Fitting an antibody to a DMP19 domain

A protein surface that mixes carboxylates with nonpolar side chains makes competing demands on a partner. Covering the nonpolar groups releases water favorably, while covering the acids is costly unless hydrogen bonds replace the water they lose. An antibody Fv meets this problem at a largely helical site on the DNA mimic protein DMP19 C-terminal domain-containing protein from Planctomycetota. All structures here are computed, and each verdict rests on a prediction of the interface, with no affinity measured.

Target sequence: MNDPSTIVAERFDRIVADMASNGCARPDDLAENDRTIYYIVSTRCEMDMGGFNSVFDQLLSESELEYLITCLNRLHATSLANAFSRAHEALRAVRFFDDNGGADNMISDFDRADGTGLLEAIEEELRAGEELWMLDSTLAVLP

Starting antibody: VH: EVKLQESGGGLVQPGGSLKLSCATSGFTFSEYQMYWVRQTPEKRLEWVAYINHDSVFIYYPDTVKGRFTISRDNAKNTLYLQMSRLKSEDTAMYYCARHDKKYGVDYWGQGTTVTVSS VL: DIVLTQSPSSLSASLGDTITITCHASQNVKKSVSWYQQKPGNIPKLLIYKISKLYTGVPSRFSGSGSGTGFTLTISSLQPEDIATYYCQQVHFAELTFGGGTKLEIK

Folding the sequences together gives this model.
Amino acid sequence: MNDPSTIVAERFDRIVADMASNGCARPDDLAENDRTIYYIVSTRCEMDMGGFNSVFDQLLSESELEYLITCLNRLHATSLANAFSRAHEALRAVRFFDDNGGADNMISDFDRADGTGLLEAIEEELRAGEELWMLDSTLAVLP
Amino acid sequence: EVKLQESGGGLVQPGGSLKLSCATSGFTFSEYQMYWVRQTPEKRLEWVAYINHDSVFIYYPDTVKGRFTISRDNAKNTLYLQMSRLKSEDTAMYYCARHDKKYGVDYWGQGTTVTVSS
Amino acid sequence: DIVLTQSPSSLSASLGDTITITCHASQNVKKSVSWYQQKPGNIPKLLIYKISKLYTGVPSRFSGSGSGTGFTLTISSLQPEDIATYYCQQVHFAELTFGGGTKLEIK
């Protein structure tokens, strides 16, 4: 089966396995296209594990978020890049990353007065759109 | 009420196979990531398989990779674990476990016992 | 792979005591550290998630803390129903790691 999602998942698995076995301990050591796949797929996986908030609570530093936005723009995933850029702006507005890179902060500590989440509207846009799945066709053909 | 019920455990010889099932109810199964986690006779807890909501991400630890296969049927609200080439060190209580995005692993089934012995 | 080392492996305490259980990670872990209670003959139950947050229905005498490589579960005002084995757990992507457990007995 040449399904793009399967191709991307298998390539991601090889990237992670190579990082673990070959002493490539940091994503910065990856070739550019592997690094792009690493961050996009890791972000999808983390959204499965903990939702959109978890991407920032658990996975991405501020510089890694900036890199992800760059990757999304390079792939012409403009709506996704815009969503992550708006999330970045919201997190900066509450100074999320200022204390130890955000290590002591949880996004749920910044809920609005009415109880809605800081990033909730952006997360709903991402769920309503199908753009994350459409990236698999683009990622699957990266050299 | 969230319910997870495992079945399919039993006594099997080394090299044998078993298929575990986990029937779920009380939540929208197709929206949740799922695990199989086992507890050894020494009371150690070990994950053995992960599957996300739409079966795109599937992971195993090296100890079972190539021998175990996790799957799900979202229409039947059922999780499966196909175990092959079983070894004595696979003897354990096998739990079906739900992963919630907020809480992590928050519900465990009652477990089904797998015993691999000659 | 990340290894979680719990200390002590077993503990005996009196009703009303405050006790602490520690969990040491072999490398820095993020915020998804959980604690589970397994009473004799029962399944594990979630007590604490995200290091310090109480799961639904868990008494406030349970608390969690820590960061980096060191994490602590504290149980105050020990009750007879607290007899159990306690496990710390972390997740990295989808891979779960559990500590070896701490068996708590009331003397």

Numbering is sequential along each chain and follows no antibody convention. In the starting model, the heavy-chain loops cover the target from Val41 to Gly50, while light-chain CDR-L1 lies against target Asp57, Gln58 and Met106. Each round modifies the current lead, the best design so far, and is judged against it.

Round 1 tests heavy-chain D100G, replacing a CDR-H3 aspartate that only grazes target Met49. The variant ranks far lower and is dropped. It has no reliably predicted binding pose, and so slight a contact does not explain the loss. Glycine may loosen the loop that holds neighboring heavy-chain His99 against Met49.

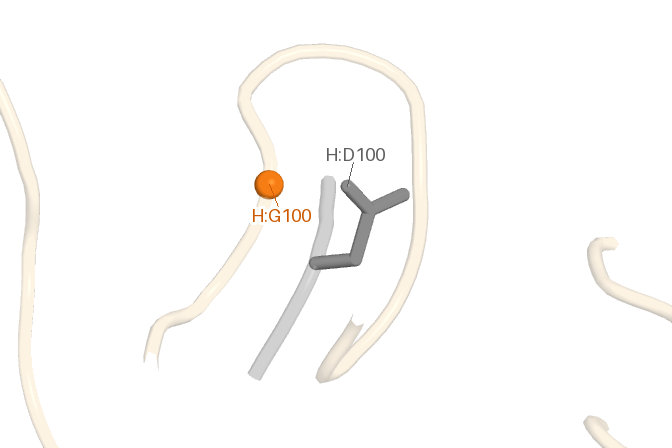
Heavy-chain D100G, with the old side chain gray and the new one orange; target residues are blue in close-ups, but none is near enough to appear here. Dashes in these pictures mark polar contacts in a single prediction; the text follows the consensus of the predictions, so the two can differ.

Round 2 makes heavy-chain V56F in CDR-H2, where valine just reaches target Ala9 and Arg44. The modelled interface improves, and the variant becomes the current lead. Phe56 lies against target Ser5, Val8, Ala9 and Arg44, suggesting that the ring covers helical surface that valine is too short to bury. Elsewhere, light-chain Ala94 gains contact with target Met49, and light-chain Lys31 loses its hydrogen bond to the backbone of target Asp57.

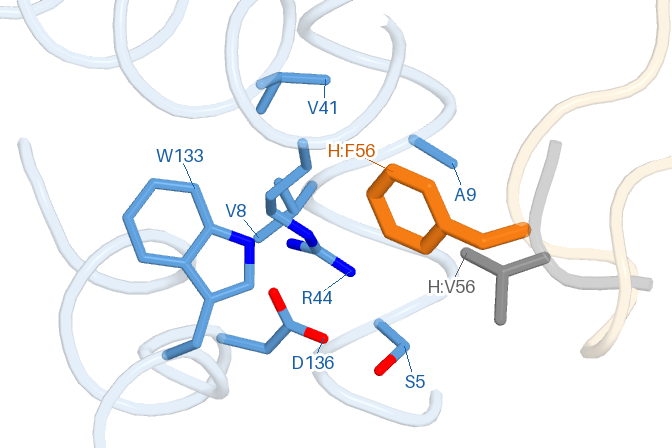
Heavy-chain V56F among target residues including Ser5, Val8, Ala9, Val41 and Arg44.

In round 3, heavy-chain N52K replaces a CDR-H2 asparagine that hydrogen-bonds to target Asp48. The substitution is predicted to be severely damaging. No dependable pose emerges, although a positive charge beside an acid might seem attractive. Lysine is probably too long for a space that suits a compact amide.

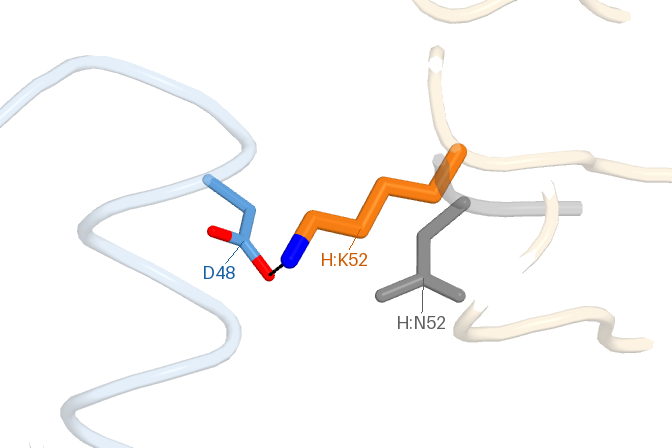
Heavy-chain N52K beside target Asp48.

Round 4 tries light-chain V29G, at a CDR-L1 position with no persistent target contact. Predicted affinity is essentially unchanged, and the current lead stands. Gly29 brushes target Gln58, and light-chain Lys30 and Lys31 gain hydrogen bonds to the target backbone, while light-chain Ala94 loses contact with target Met49. The rearrangement appears to bring no net benefit.

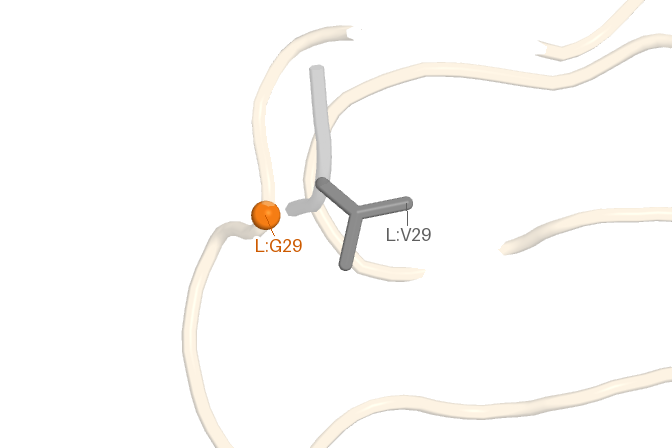
Light-chain V29G, with no target residue near enough to draw.

Round 5 combines heavy-chain Y59V/D100L. Tyr59 in CDR-H2 lightly contacts target Phe12 and Cys45, and Asp100 skims target Met49. The pair underperforms badly in silico, and the antibody cannot be placed with confidence. The two effects are inseparable, though the result agrees with round 1 in suggesting that Asp100 supports its loop.

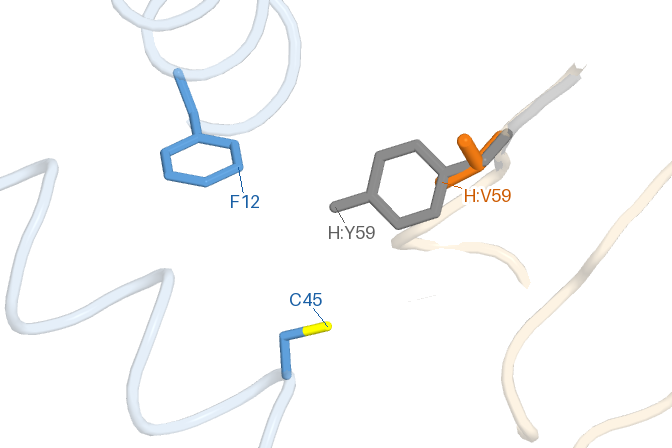
Heavy-chain Y59V, laid onto the earlier design's pose, with target Phe12 and Cys45.

Round 6 introduces light-chain K31R/A94V. Lys31 in CDR-L1 rests on target Met106, and Ala94 in CDR-L3 on target Met49. Predicted affinity is higher, so both substitutions join the current lead. Arg31 keeps the Met106 contact and adds a salt bridge to target Asp57, while Val94 offers Met49 a larger nonpolar group. Heavy-chain Tyr59 also gains a hydrogen bond to target Asp13, although some contacts with target Asp48, Gln58 and Leu59 lapse. Either substitution, or both, could account for the gain.

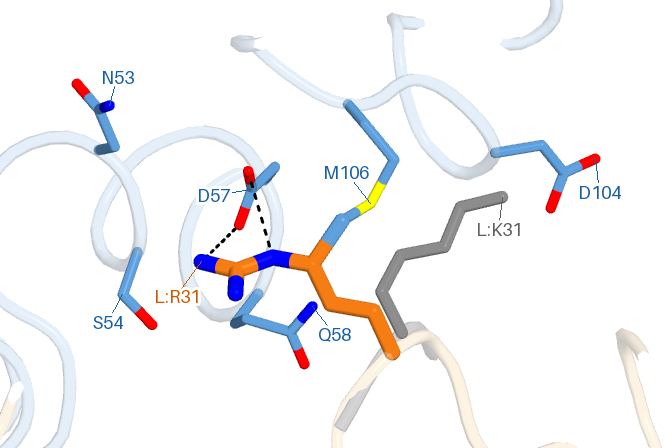
Light-chain K31R with target residues including Asp57, Gln58, Asp104 and Met106.

Round 7 examines light-chain F93L in CDR-L3, whose phenylalanine sits against target Cys45. This variant ranks lower. Leu93 makes only glancing contacts with target Ser42, Glu46, Met49 and Leu59, and the bond from heavy-chain Tyr59 to target Asp13 disappears. A broad, flat ring seems to fill this spot better than a branched chain.

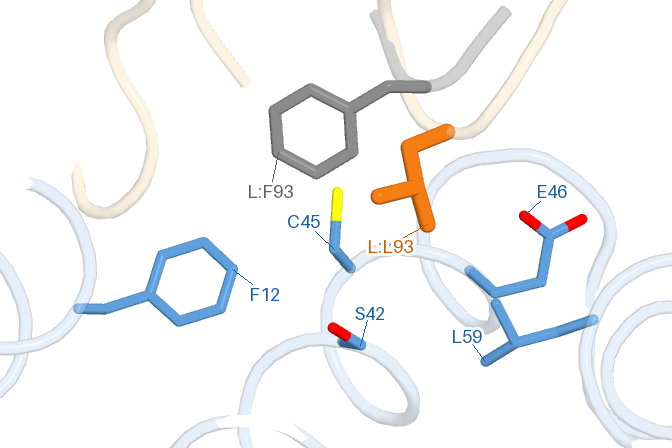
Light-chain F93L with target Phe12, Ser42, Cys45, Glu46 and Leu59.

In round 8, heavy-chain Q33Y replaces a CDR-H1 glutamine that lies against target Asp48 and hydrogen-bonds to its backbone. Predicted affinity is much lower, and no convincing complex forms. The rigid, bulky tyrosine probably cannot put a donor where the glutamine amide does.

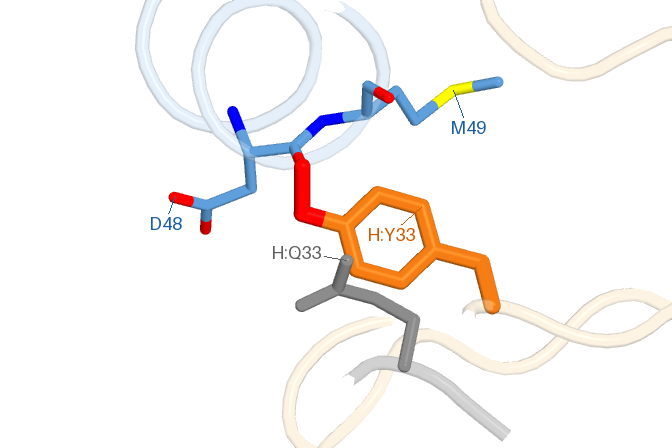
Heavy-chain Q33Y near target Asp48 and Met49.

Round 9 makes light-chain V94R, changing the valine that contacts target Met49. The modelled interface deteriorates sharply. Arg94 still touches Met49, and heavy-chain Lys101 gains contacts there and at target Asp48. However, heavy-chain Asp54 loses a salt bridge to target Arg44, and heavy-chain Phe56 leaves target Val41. A long, charged group may disturb the fit where small, nonpolar alanine and valine are accommodated.

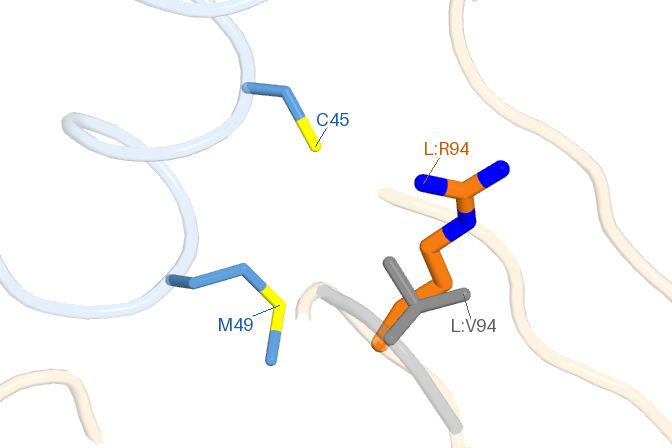
Light-chain V94R beside target Cys45 and Met49.

Round 10 tests heavy-chain Y50A, at the CDR-H2 tyrosine that presses against target Met49. The design ranks far below the current lead and has no well-defined pose. Reducing the side chain to a methyl group presumably removes a wall of the enclosure around the methionine.

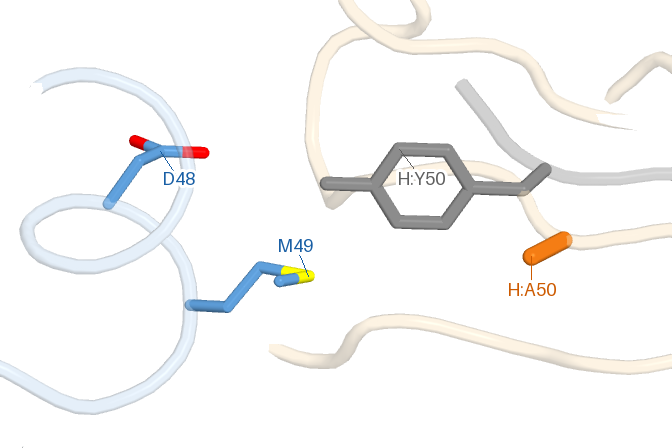
Heavy-chain Y50A with target Asp48 and Met49.

Round 11 probes the same contact with heavy-chain Y50V. It too is predicted to be highly damaging, again leaving the pose uncertain. Together, alanine and valine suggest that nonpolar character is insufficient here. The reach of tyrosine, or the favorable pairing of an aromatic ring with methionine sulfur, may be needed.

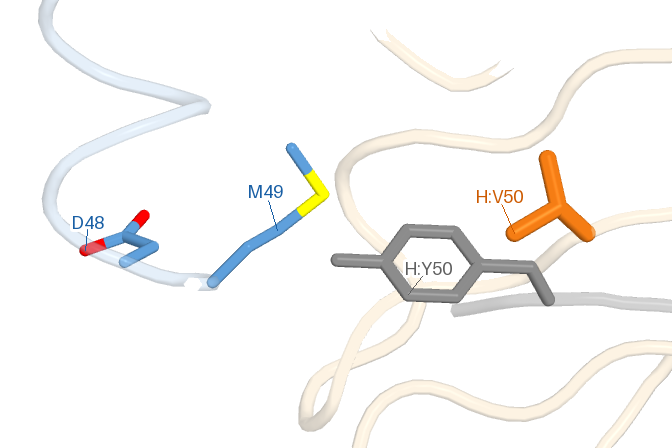
Heavy-chain Y50V with target Asp48 and Met49.

In round 12, heavy-chain F57Y adds a hydroxyl to a CDR-H2 ring nestled among target Phe12, Val41, Arg44 and Cys45. The variant underperforms by a wide margin in silico. Tyr57 hydrogen-bonds to Arg44 but no longer touches Phe12. In the same heavy-chain loop, His53 loses its hydrogen bond to target Asp48, Asp54 its salt bridge to target Arg44, and Phe56 its contact with target Val8. Accommodating the hydroxyl appears to shift the loop, costing more than the new bond returns.

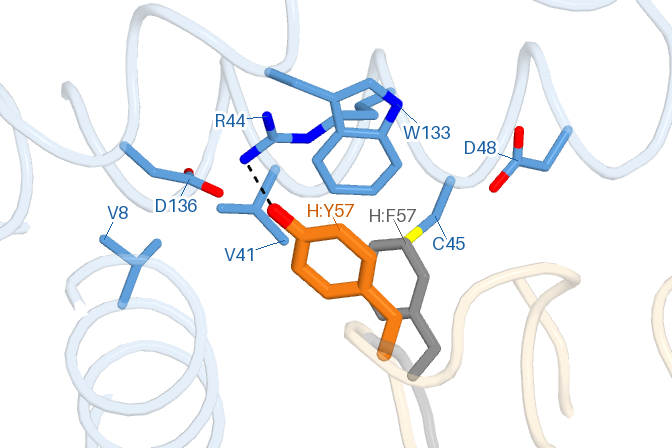
Heavy-chain F57Y among target residues including Val8, Val41, Arg44, Cys45 and Asp48.

Round 13 combines heavy-chain Q33T/light-chain K30Q. Gln33 hydrogen-bonds to the backbone of target Asp48, while Lys30 bonds to the backbones of target Asp57 and Ala103 and leans on target Gln58. The modelled interface deteriorates greatly. Thr33 scarcely reaches Asp48, and Gln30 retains only the Gln58 contact. Heavy-chain His53 and Phe56 also lose contacts. Lost hydrogen bonding is a plausible cause, but it occurs at both positions, so neither can be singled out.

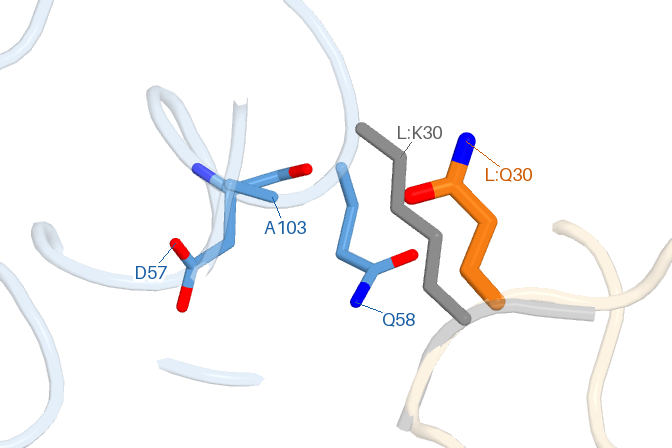
Light-chain K30Q with target Asp57, Gln58 and Ala103.

Round 14 makes heavy-chain K101S in CDR-H3, where lysine contacts target Gly50 and lies near target Arg127. The substitution is predicted to be advantageous and enters the current lead. Ser101 preserves the Gly50 contact and probably relieves repulsion between the positive charges. The gain comes even though light-chain Arg31 loses its salt bridge to target Asp57.

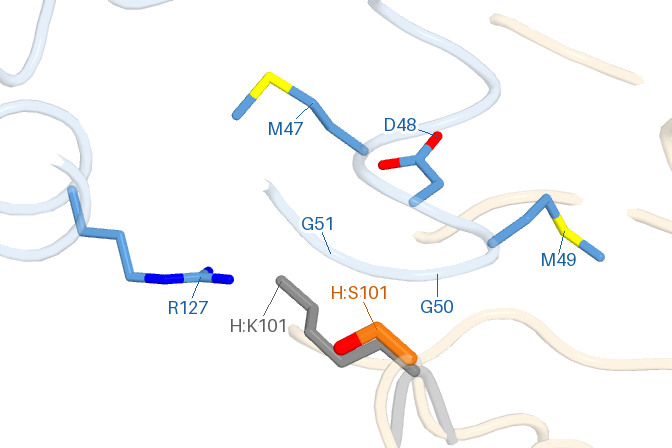
Heavy-chain K101S with target Met47 through Gly51 and Arg127.

The best design overall carries heavy-chain V56F/K101S and light-chain K31R/A94V. It ranks far higher than the starting antibody, and its interface is predicted with confidence.

Final antibody: VH: EVKLQESGGGLVQPGGSLKLSCATSGFTFSEYQMYWVRQTPEKRLEWVAYINHDSFFIYYPDTVKGRFTISRDNAKNTLYLQMSRLKSEDTAMYYCARHDSKYGVDYWGQGTTVTVSS VL: DIVLTQSPSSLSASLGDTITITCHASQNVKRSVSWYQQKPGNIPKLLIYKISKLYTGVPSRFSGSGSGTGFTLTISSLQPEDIATYYCQQVHFVELTFGGGTKLEIK

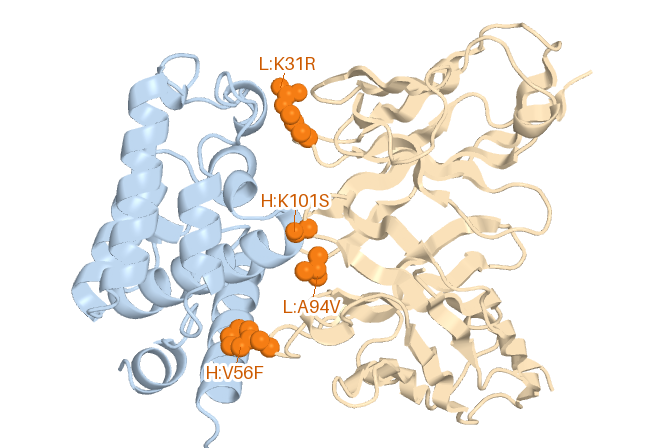
The whole final complex, with the target pale blue, the antibody pale orange and side chains that differ from the start as orange spheres.

The predictions favor a binder centered on target Asp48 and Met49. Asp48 takes hydrogen bonds from heavy-chain Gln33, Asn52 and His53, where fit seems to matter more than opposite charge. Met49 is best served by the rings of heavy-chain Tyr50 and His99, with a small nonpolar residue at light-chain position 94. On the adjoining helical surface, phenylalanine is favored at heavy-chain positions 56 and 57 and light-chain position 93, while heavy-chain Asp54 and Tyr59 pair with target Arg44 and Asp13. Light-chain Lys30 and Arg31 cover target Gln58 and Met106, though neither one's contribution is isolated.

The models also prefer a small, neutral residue at heavy-chain position 101 and keeping aspartate at position 100, despite its scant contact. They disfavor positive charge near target Arg127, long basic side chains at heavy-chain position 52 or light-chain position 94, smaller replacements for the contacting aromatic rings, and a hydroxyl on heavy-chain Phe57.